# Side-chain replacements in a nanobody against a phage tail assembly protein

The target is a phage tail assembly protein from Zoogloea.

Target sequence: MTATTNTTAGKAGSLTTVELDHPITRGETEIRSVQIRKPKAGDLRGVSLSDLFDMKADTVMAVLPRVSTPTLAPHEINQLEVADLFKFSVRLVAVLLPAEAQQEVTQLGLN

Starting nanobody, numbered sequentially along the chain: QVQLQESGGGLVQPGGSLRLSCAASGDTSSIKASGWYRQSPGKQRELVATILGGNLIFHVYSVKGRFTISRENAKNAWYLQMNSLKPEDTGVYYCHAILSLTEHSWGQGTQVTVSS

Folding the sequences together gives this model.
């Protein structure tokens, strides 16, 4: 679409997208931002929803490859700066809230 | 299942204070998030504040510094202390809980009116 409104900022996209403070390098490319979708039941395999809402690091790191675009590899997730991991943690919980709360809570995870 | 009941609404002058209470009953151990939302006449319901998991607290900007959400686990209750109330805070306040990926519970709402 050529209209700047829908492509500008991907305004909804920036609220579904985590901007990394430290981009991930893959060969000659960099991943600077990652989109997070709402987990489905299968994405929580082996983890508990209670641990996710507590934002436990090992739970967030286990769910993240299942819901990220581009898909993050475990070794890349293990190398994340804590601030970037926190951004992911907030986004994962925010997408589980009622629609009218998601934008407000997602802003908590932005610098 | 979890049932939620609000109390503490009422009529107050600008600058006044109210404390809302949400009492939860039923399978309260299932609660993963506890919150307060409000709906002003003619507007969509909006978040006011929420407690995620055990202790992550968020207040929306328009109420930050004036409202405080808190939780009392021993009583299966959470509260919204509302200070420095303004006419734009007028609305129906609902407590809310998340129980699972697909299950939420809402109270019936309590009216807060801040009249000038």
């Amino acid at each position: 679409m050529t209209a700047t409104t829908n492509t500008t900022a991907g305004k909804a996209g920036s609220l579904t997208t985590v901007e990394l403070d430290h981009p991930i390098t893959r060969g000659e490319t960099e991943i600077r931002s990652v989109q997070i979708r709402k987990p489905k039941a299968g994405d929580l395999r082996g983890v508990s929803l209670s641990d996710l809402f507590d934002m436990k690091a090992d739970t967030v790191m286990a769910v993240l490859p299942r819901v990220s675009t581009p898909t993050l590899a475990p070794h890349e997730i293990n190398q994340l700066e804590v601030a970037d991991l926190f951004k992911f943690s907030v986004r994962l919980v925010a997408v589980l809230l009622p629609a009218e709360a998601q934008q407000e809570v997602t802003q908590l995870g932005l610098n | 299942q979890v049932q939620l009941q609000e109390s503490g609404g009422g009529l107050v002058q600008p600058g006044g204070s109210l404390r809302l209470s949400c009492a939860a009953s039923g399978d309260t151990s299932s609660i993963k998030a506890s919150g307060w939302y409000r709906q002003s006449p003619g507007k969509q319901r909006e978040l006011v504040a929420t407690i995620l998991g055990g202790n992550l607290i968020f207040h929306v900007y328009s109420v930050k510094g004036r409202f405080t959400i808190s939780r009392e686990n021993a009583k299966n209750a959470w509260y919204l202390q509302m200070n420095s109330l303004k006419p734009e805070d007028t609305g129906v306040y609902y407590c809310h809980a998340i129980l699972s990926l697909t299950e939420h519970s809402w109270g019936q709402g309590t009216q807060v009116t801040v009249s000038s």

Every structure and binding outcome described here is a computational prediction, with no measurement behind it.

## K32R, H96I and L101S

The K32R/H96I/L101S mutant's predicted binding falls far below that of the incumbent, here the starting design. In the incumbent, K32 of CDR1 lies against target L49, S50 and F53. In CDR3, H96 meets target P98, and L101 meets target K40, A41 and L44. The mutant has no reliable pose. Serine gives up most of leucine's nonpolar surface, a plausible cost, but the replacements cannot be judged separately.

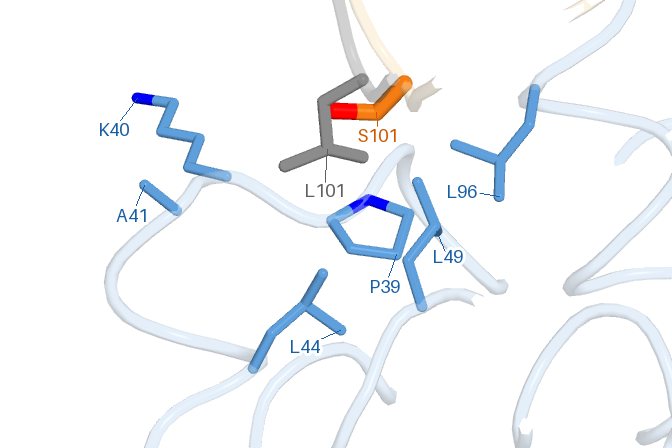
L101S is overlaid on the earlier pose near target K40, A41 and L44, with the old side chain gray, the new one orange and target residues blue. Here and below, any dashes link polar atoms that lie close in one sampled model; the text goes by what most predictions agree on, which may be fewer bonds.

## K32Y, G53I and S100T

Compared with the incumbent, K32Y, G53I and S100T together produce much looser predicted binding. Binder G53, in CDR2, only grazes target F53 and D54, as binder S100 does target L49. Isoleucine may crowd the space that glycine leaves, although the mutant's placement is too uncertain to show this.

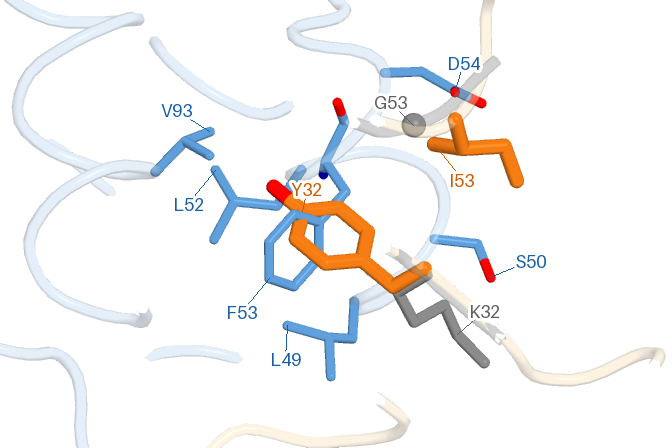
K32Y and G53I are overlaid on the earlier pose near target L49, S50, F53 and D54.

## I98Q and S100D

Computed binding strength for the I98Q/S100D mutant seems far lower than for the incumbent. I98, in CDR3, rests against target F53 and L97. Glutamine keeps F53 and hydrogen-bonds to the backbone of target L96, but loses L97, while binder D100 still only skims target L49. Binder L101 and H104 also gain contacts. These gains may not repay the cost of bringing polar groups against a hydrophobic surface.

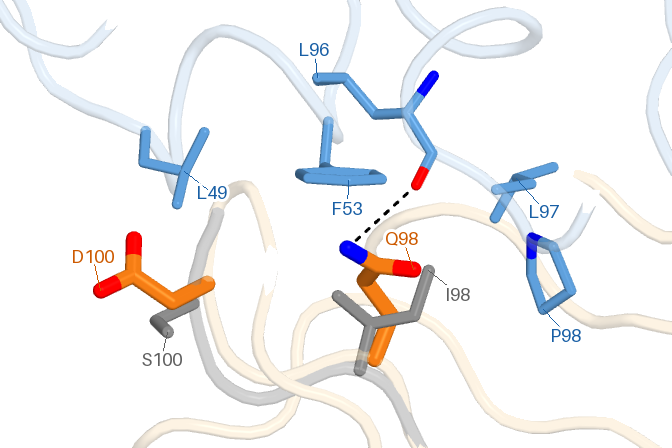
I98Q and S100D are shown with target L49, F53, L96 and L97.

## H96Q and L101Q

The H96Q/L101Q mutant is predicted to underperform the incumbent by a wide margin, and no dependable complex emerges. Flexible amides replace both the ring against target P98 and the leucine beside target A41 and L44. Both sites probably offer a polar group little in return for shedding its water.

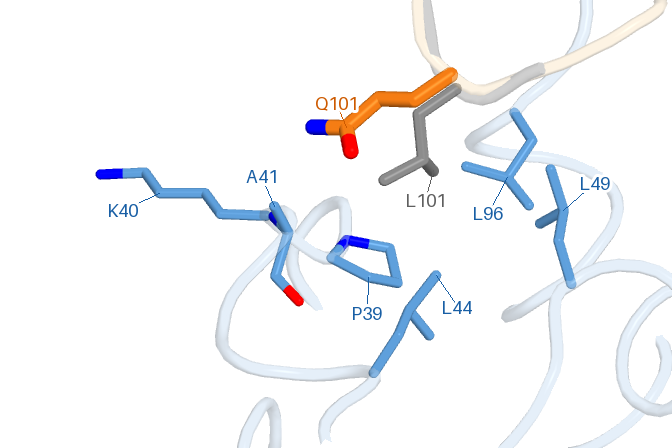
L101Q is overlaid on the earlier pose near target K40, A41 and L44.

## S100N and L101Y

S100N with L101Y gives far looser modelled binding than the incumbent. Binder S100 has little contact to lose, whereas L101 is seated against target K40, A41 and L44. Tyrosine's long, rigid side chain may fit that site poorly, but without a trustworthy pose the cause stays open.

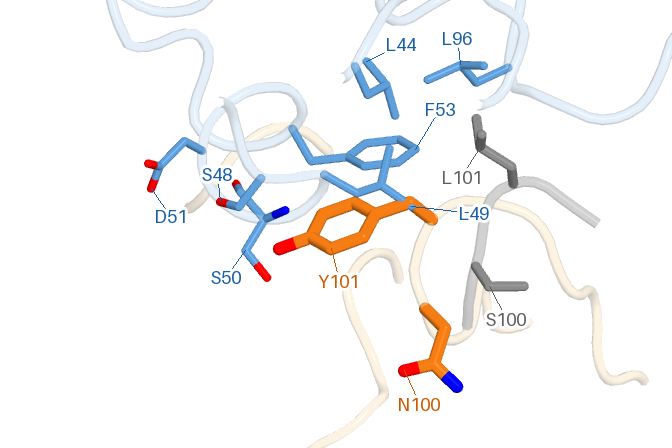
L101Y and S100N are overlaid on the earlier pose near target L44, L49, F53 and L96.

## L56N and T102D

Predicted binding strength for the L56N/T102D mutant is higher than for the incumbent. In CDR2, L56 simply touches target M55. Asparagine keeps that contact and adds hydrogen bonds to the backbone of target F53 and D54. In CDR3, T102 has no lasting partner, whereas aspartate forms a salt bridge with target K38.

Each new polar group finds a complementary partner, which probably explains the gain, though their shares are unknown. This mutant becomes the incumbent.

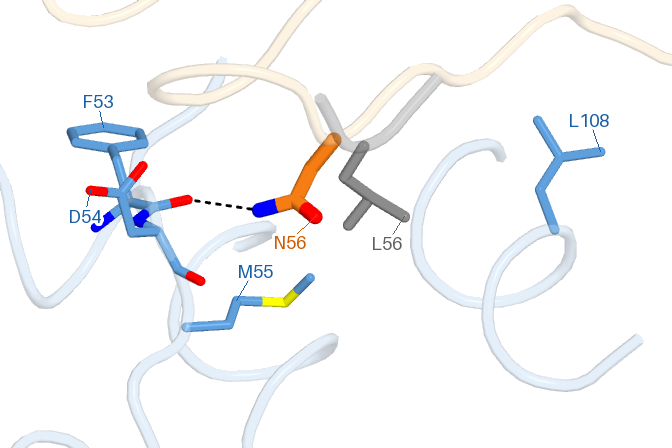
L56N is shown with target F53, D54 and M55.

## K32A and L101V

The K32A/L101V mutant is predicted to outperform the incumbent. Alanine at binder position 32 still reaches target L49, S50 and F53, suggesting that lysine's long, charged chain is dispensable. Valine at 101 keeps target L44 and trades K40 and A41 for L96. Elsewhere, binder A33 gains contact with target F53, and binder L52 loses target V93.

Smaller nonpolar side chains may let the loops settle more comfortably. Both replacements pass into the new incumbent.

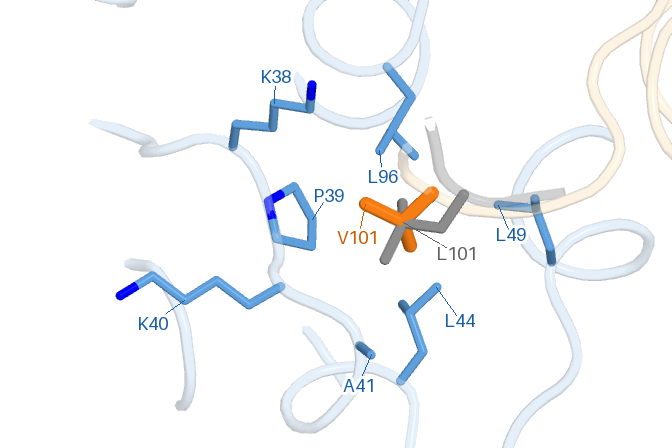
L101V is shown with target K40, A41, L44 and L96.

## A32Y and H59W

Relative to the incumbent, A32Y and H59W produce looser predicted binding. Tyrosine meets the same target residues as alanine, and tryptophan, replacing a CDR2 histidine with no stable contact, only brushes target E104 and L108. Binder A33 and L52 lose target F53, and V101 loses target L96, although binder L47 and L52 find other partners. The added bulk seems to rearrange the packing without improving it.

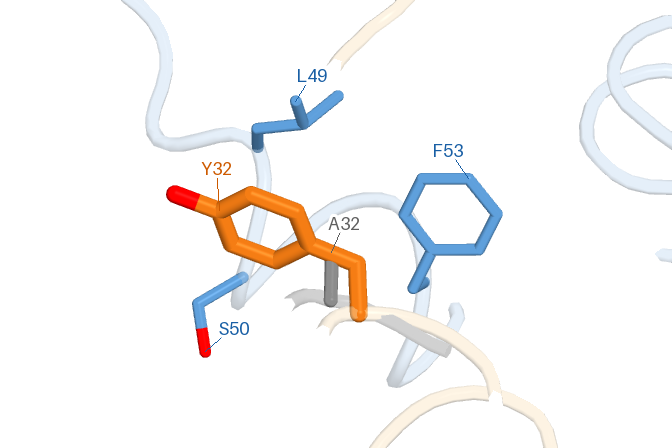
A32Y is shown with target L49, S50 and F53.

## A33V and V101N

Binding of the A33V/V101N mutant is expected to be far weaker than the incumbent's, and its pose is unresolved. Valine adds branching where binder A33 abuts target F53, while asparagine puts an amide where V101 meets target L44 and L96. Crowding at the first site or a polarity mismatch at the second could be responsible.

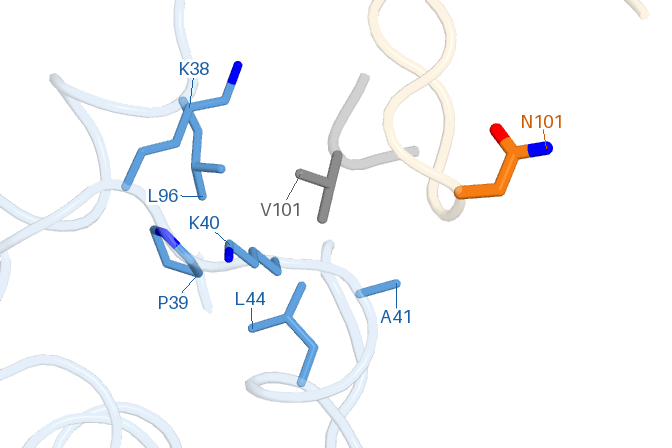
V101N is overlaid on the earlier pose near target K38, L44 and L96.

## A32F and L52N

The A32F/L52N mutant's modelled binding falls well short of the incumbent's. Binder A32 and the CDR2 residue L52 both touch target F53. One becomes much larger and the other polar, so both may disturb the seating of that ring, though no reliable pose is available to confirm it.

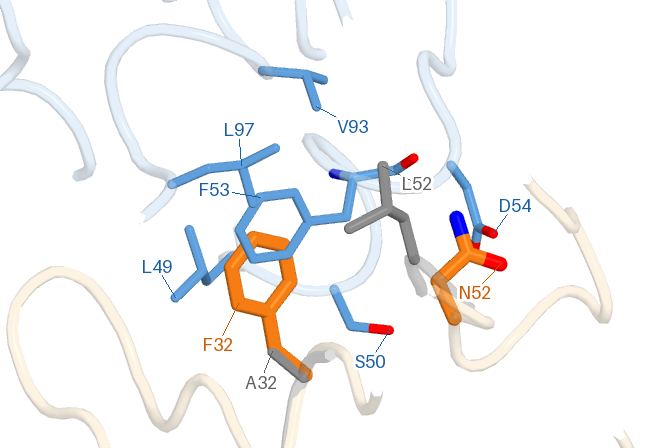
A32F and L52N are overlaid on the earlier pose near target L49, F53 and L97.

## L52E and F58S

L52E and F58S yield much looser predicted binding than the incumbent, again without a settled pose. Glutamate introduces a charge where binder L52 meets target F53, and serine removes the CDR2 ring that covers target L108. The loss of hydrophobic packing in CDR2 is a likely explanation.

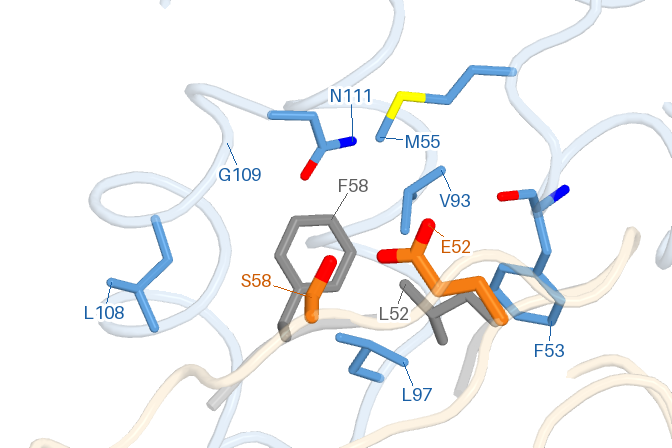
L52E and F58S are overlaid on the earlier pose near target F53, L97 and L108.

## A32V, L99F and V101L

Computed binding strength for the A32V/L99F/V101L mutant is lower than for the incumbent. Binder V32 keeps alanine's partners, and F99 in CDR3 skims target L49 just as leucine does. Leucine at 101 loses valine's hold on target L44 and L96, and binder I98 loses target L97. Since leucine does make contact in the starting design, its fit apparently depends on the surrounding residues.

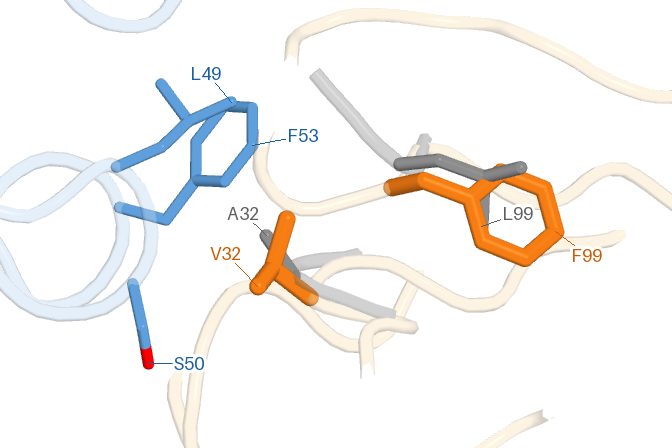
A32V and L99F are shown with target L49, S50 and F53.

## I57V, I98M and V101F

The I57V/I98M/V101F mutant is predicted to underperform the incumbent greatly. Binder position 57 has no steady contact before or after. Methionine at 98 keeps target F53 and exchanges L97 for L96. Phenylalanine at 101 retains target L44 and L96 while spreading across K38 to A41. The contacts do not explain the drop, and show that touching more of the target need not improve a design.

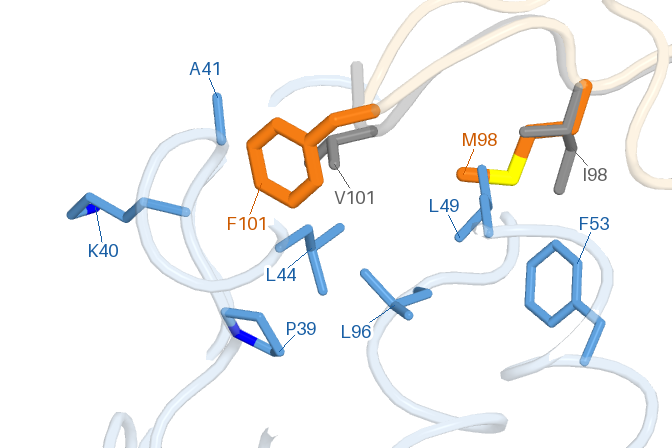
V101F and I98M are shown with target K40, L44, F53 and L96, with the old binder overlaid on the new pose.

## A32G, A33G and F58R

Against the incumbent, A32G, A33G and F58R produce far looser computed binding. Binder G32 keeps only a faint touch on target F53, G33 has no lasting contact, and R58 scarcely reaches target L108, which phenylalanine covers. Binder L52 takes over target L97 from I98. Packing thins in both CDR1 and CDR2, and adjacent glycines may also make CDR1 too flexible.

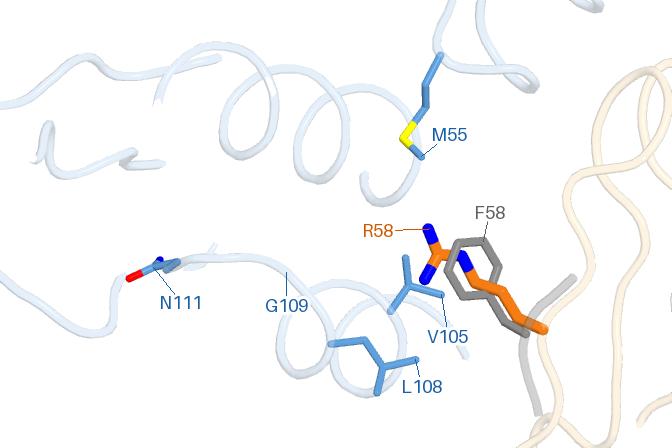
F58R is shown with target M55, V105 and L108.

## G53N and H96V

Predicted binding strength for the G53N/H96V mutant is far below the incumbent's. Unlike glycine, binder N53 hydrogen-bonds to target S50 and presses against target D54, but V96 largely lets go of target P98. The whole pose shifts. Despite some new contacts, framework R45 loses its salt bridge to target E100, and framework Y37 and L47 leave target A101. A local hydrogen bond seems a poor exchange for that support.

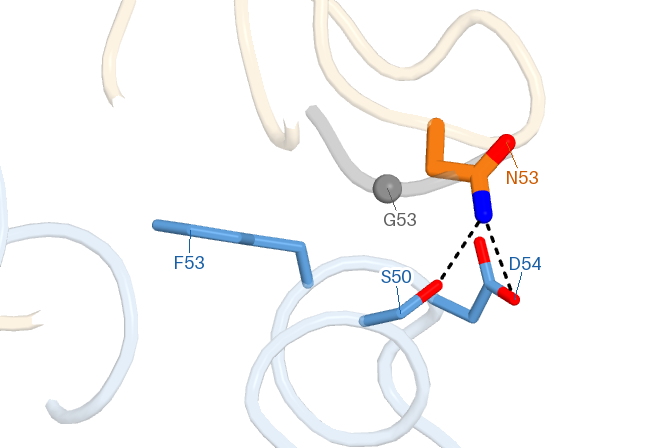
G53N is shown with target S50, F53 and D54.

## I57H and S100L

The I57H/S100L mutant's expected binding trails the incumbent's badly, with no credible pose. Binder I57 has no steady partner and S100 only grazes target L49, so lost contacts do not account for the result. An effect on loop shape is possible.

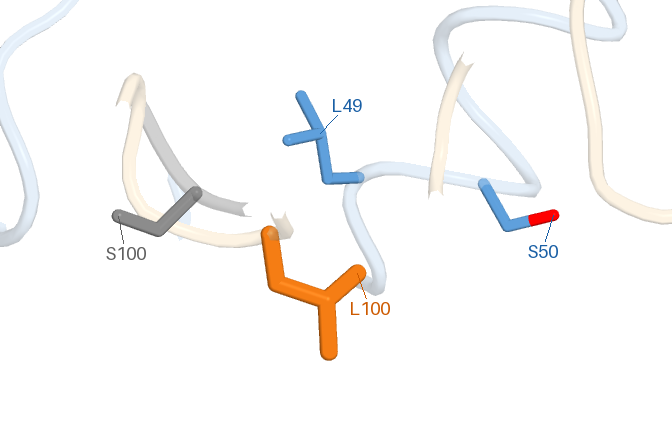
S100L is overlaid on the earlier pose near target L49 and S50.

## A33G, G54S and L99I

A33G, G54S and L99I produce tighter predicted binding than the incumbent. Serine at binder position 54 keeps glycine's backbone hydrogen bond to target D54 and adds another, as suits a hydroxyl beside a carboxylate. Binder G33 only brushes target F53, and I99 remains marginal at target L49. Binder V101 gains a backbone hydrogen bond to target K38, and L52 picks up target L97 as I98 releases it.

The new hydrogen bonds are the likeliest benefit, though no replacement is isolated. A33G is evidently tolerable here, with A32 and F58 intact. This mutant becomes the incumbent.

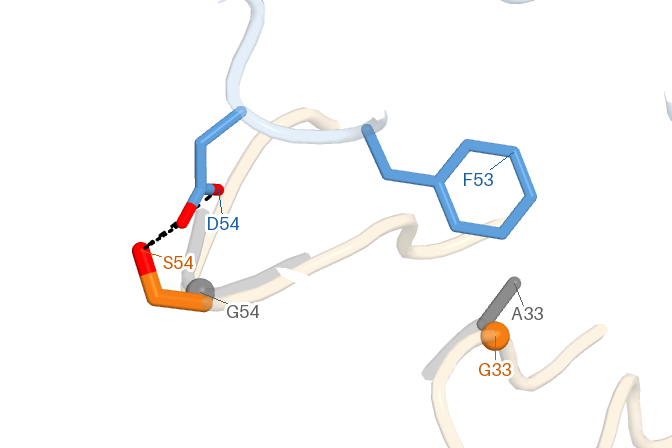
G54S and A33G are shown with target F53 and D54.

## G53H and V101F

Modelled binding strength for the G53H/V101F mutant is much lower than for the incumbent. Binder H53 leans on target S50 but lacks glycine's light contacts with target F53 and D54. Binder F101 gains target A41 while losing L96 and the backbone hydrogen bond to K38. Either large ring may push its loop out of place.

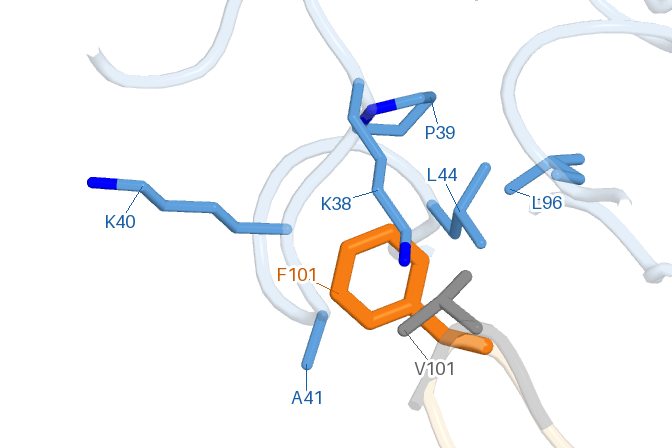
V101F is shown with target K38, A41, L44 and L96.

## What the target asks of a binder

The best design overall carries K32A, A33G, G54S, L56N, L99I, L101V and T102D. Its predicted binding is far better than the starting design's, and its interface is modelled with confidence.

Final sequence: QVQLQESGGGLVQPGGSLRLSCAASGDTSSIAGSGWYRQSPGKQRELVATILGSNNIFHVYSVKGRFTISRENAKNAWYLQMNSLKPEDTGVYYCHAIISVDEHSWGQGTQVTVSS

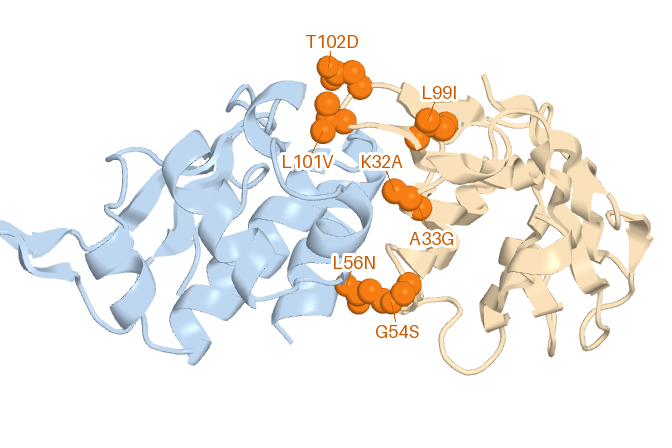
The whole final complex is shown with the target pale blue, the binder pale orange and the side chains that differ from the start as orange spheres.

The predictions favor close-fitting nonpolar side chains over the target's hydrophobic surface. Binder A32, L52 and I98 surround target F53, compact V101 sits against target L44 and L96, and F58 covers target V105 and L108. Polar residues are favored where they have a partner: binder S54 with target D54, N56 with the backbone of target F53, and D102 with target K38.

The models also retain binder H96, H104, Y37 and W106 around target P98, along with the salt bridge from binder R45 to target E100. Binder L47 and V60 rest on target A101 and E104, respectively.

Because every mutant combines replacements, the warnings are inferences. The predictions argue against bulk at binder position 32, aromatic or polar residues at 101, polar residues at 52, 58 and 98, and any of the tested departures from G53, H96 and S100. They favor small side chains that preserve the fit, with hydrogen bonds and charges placed where the target can answer them.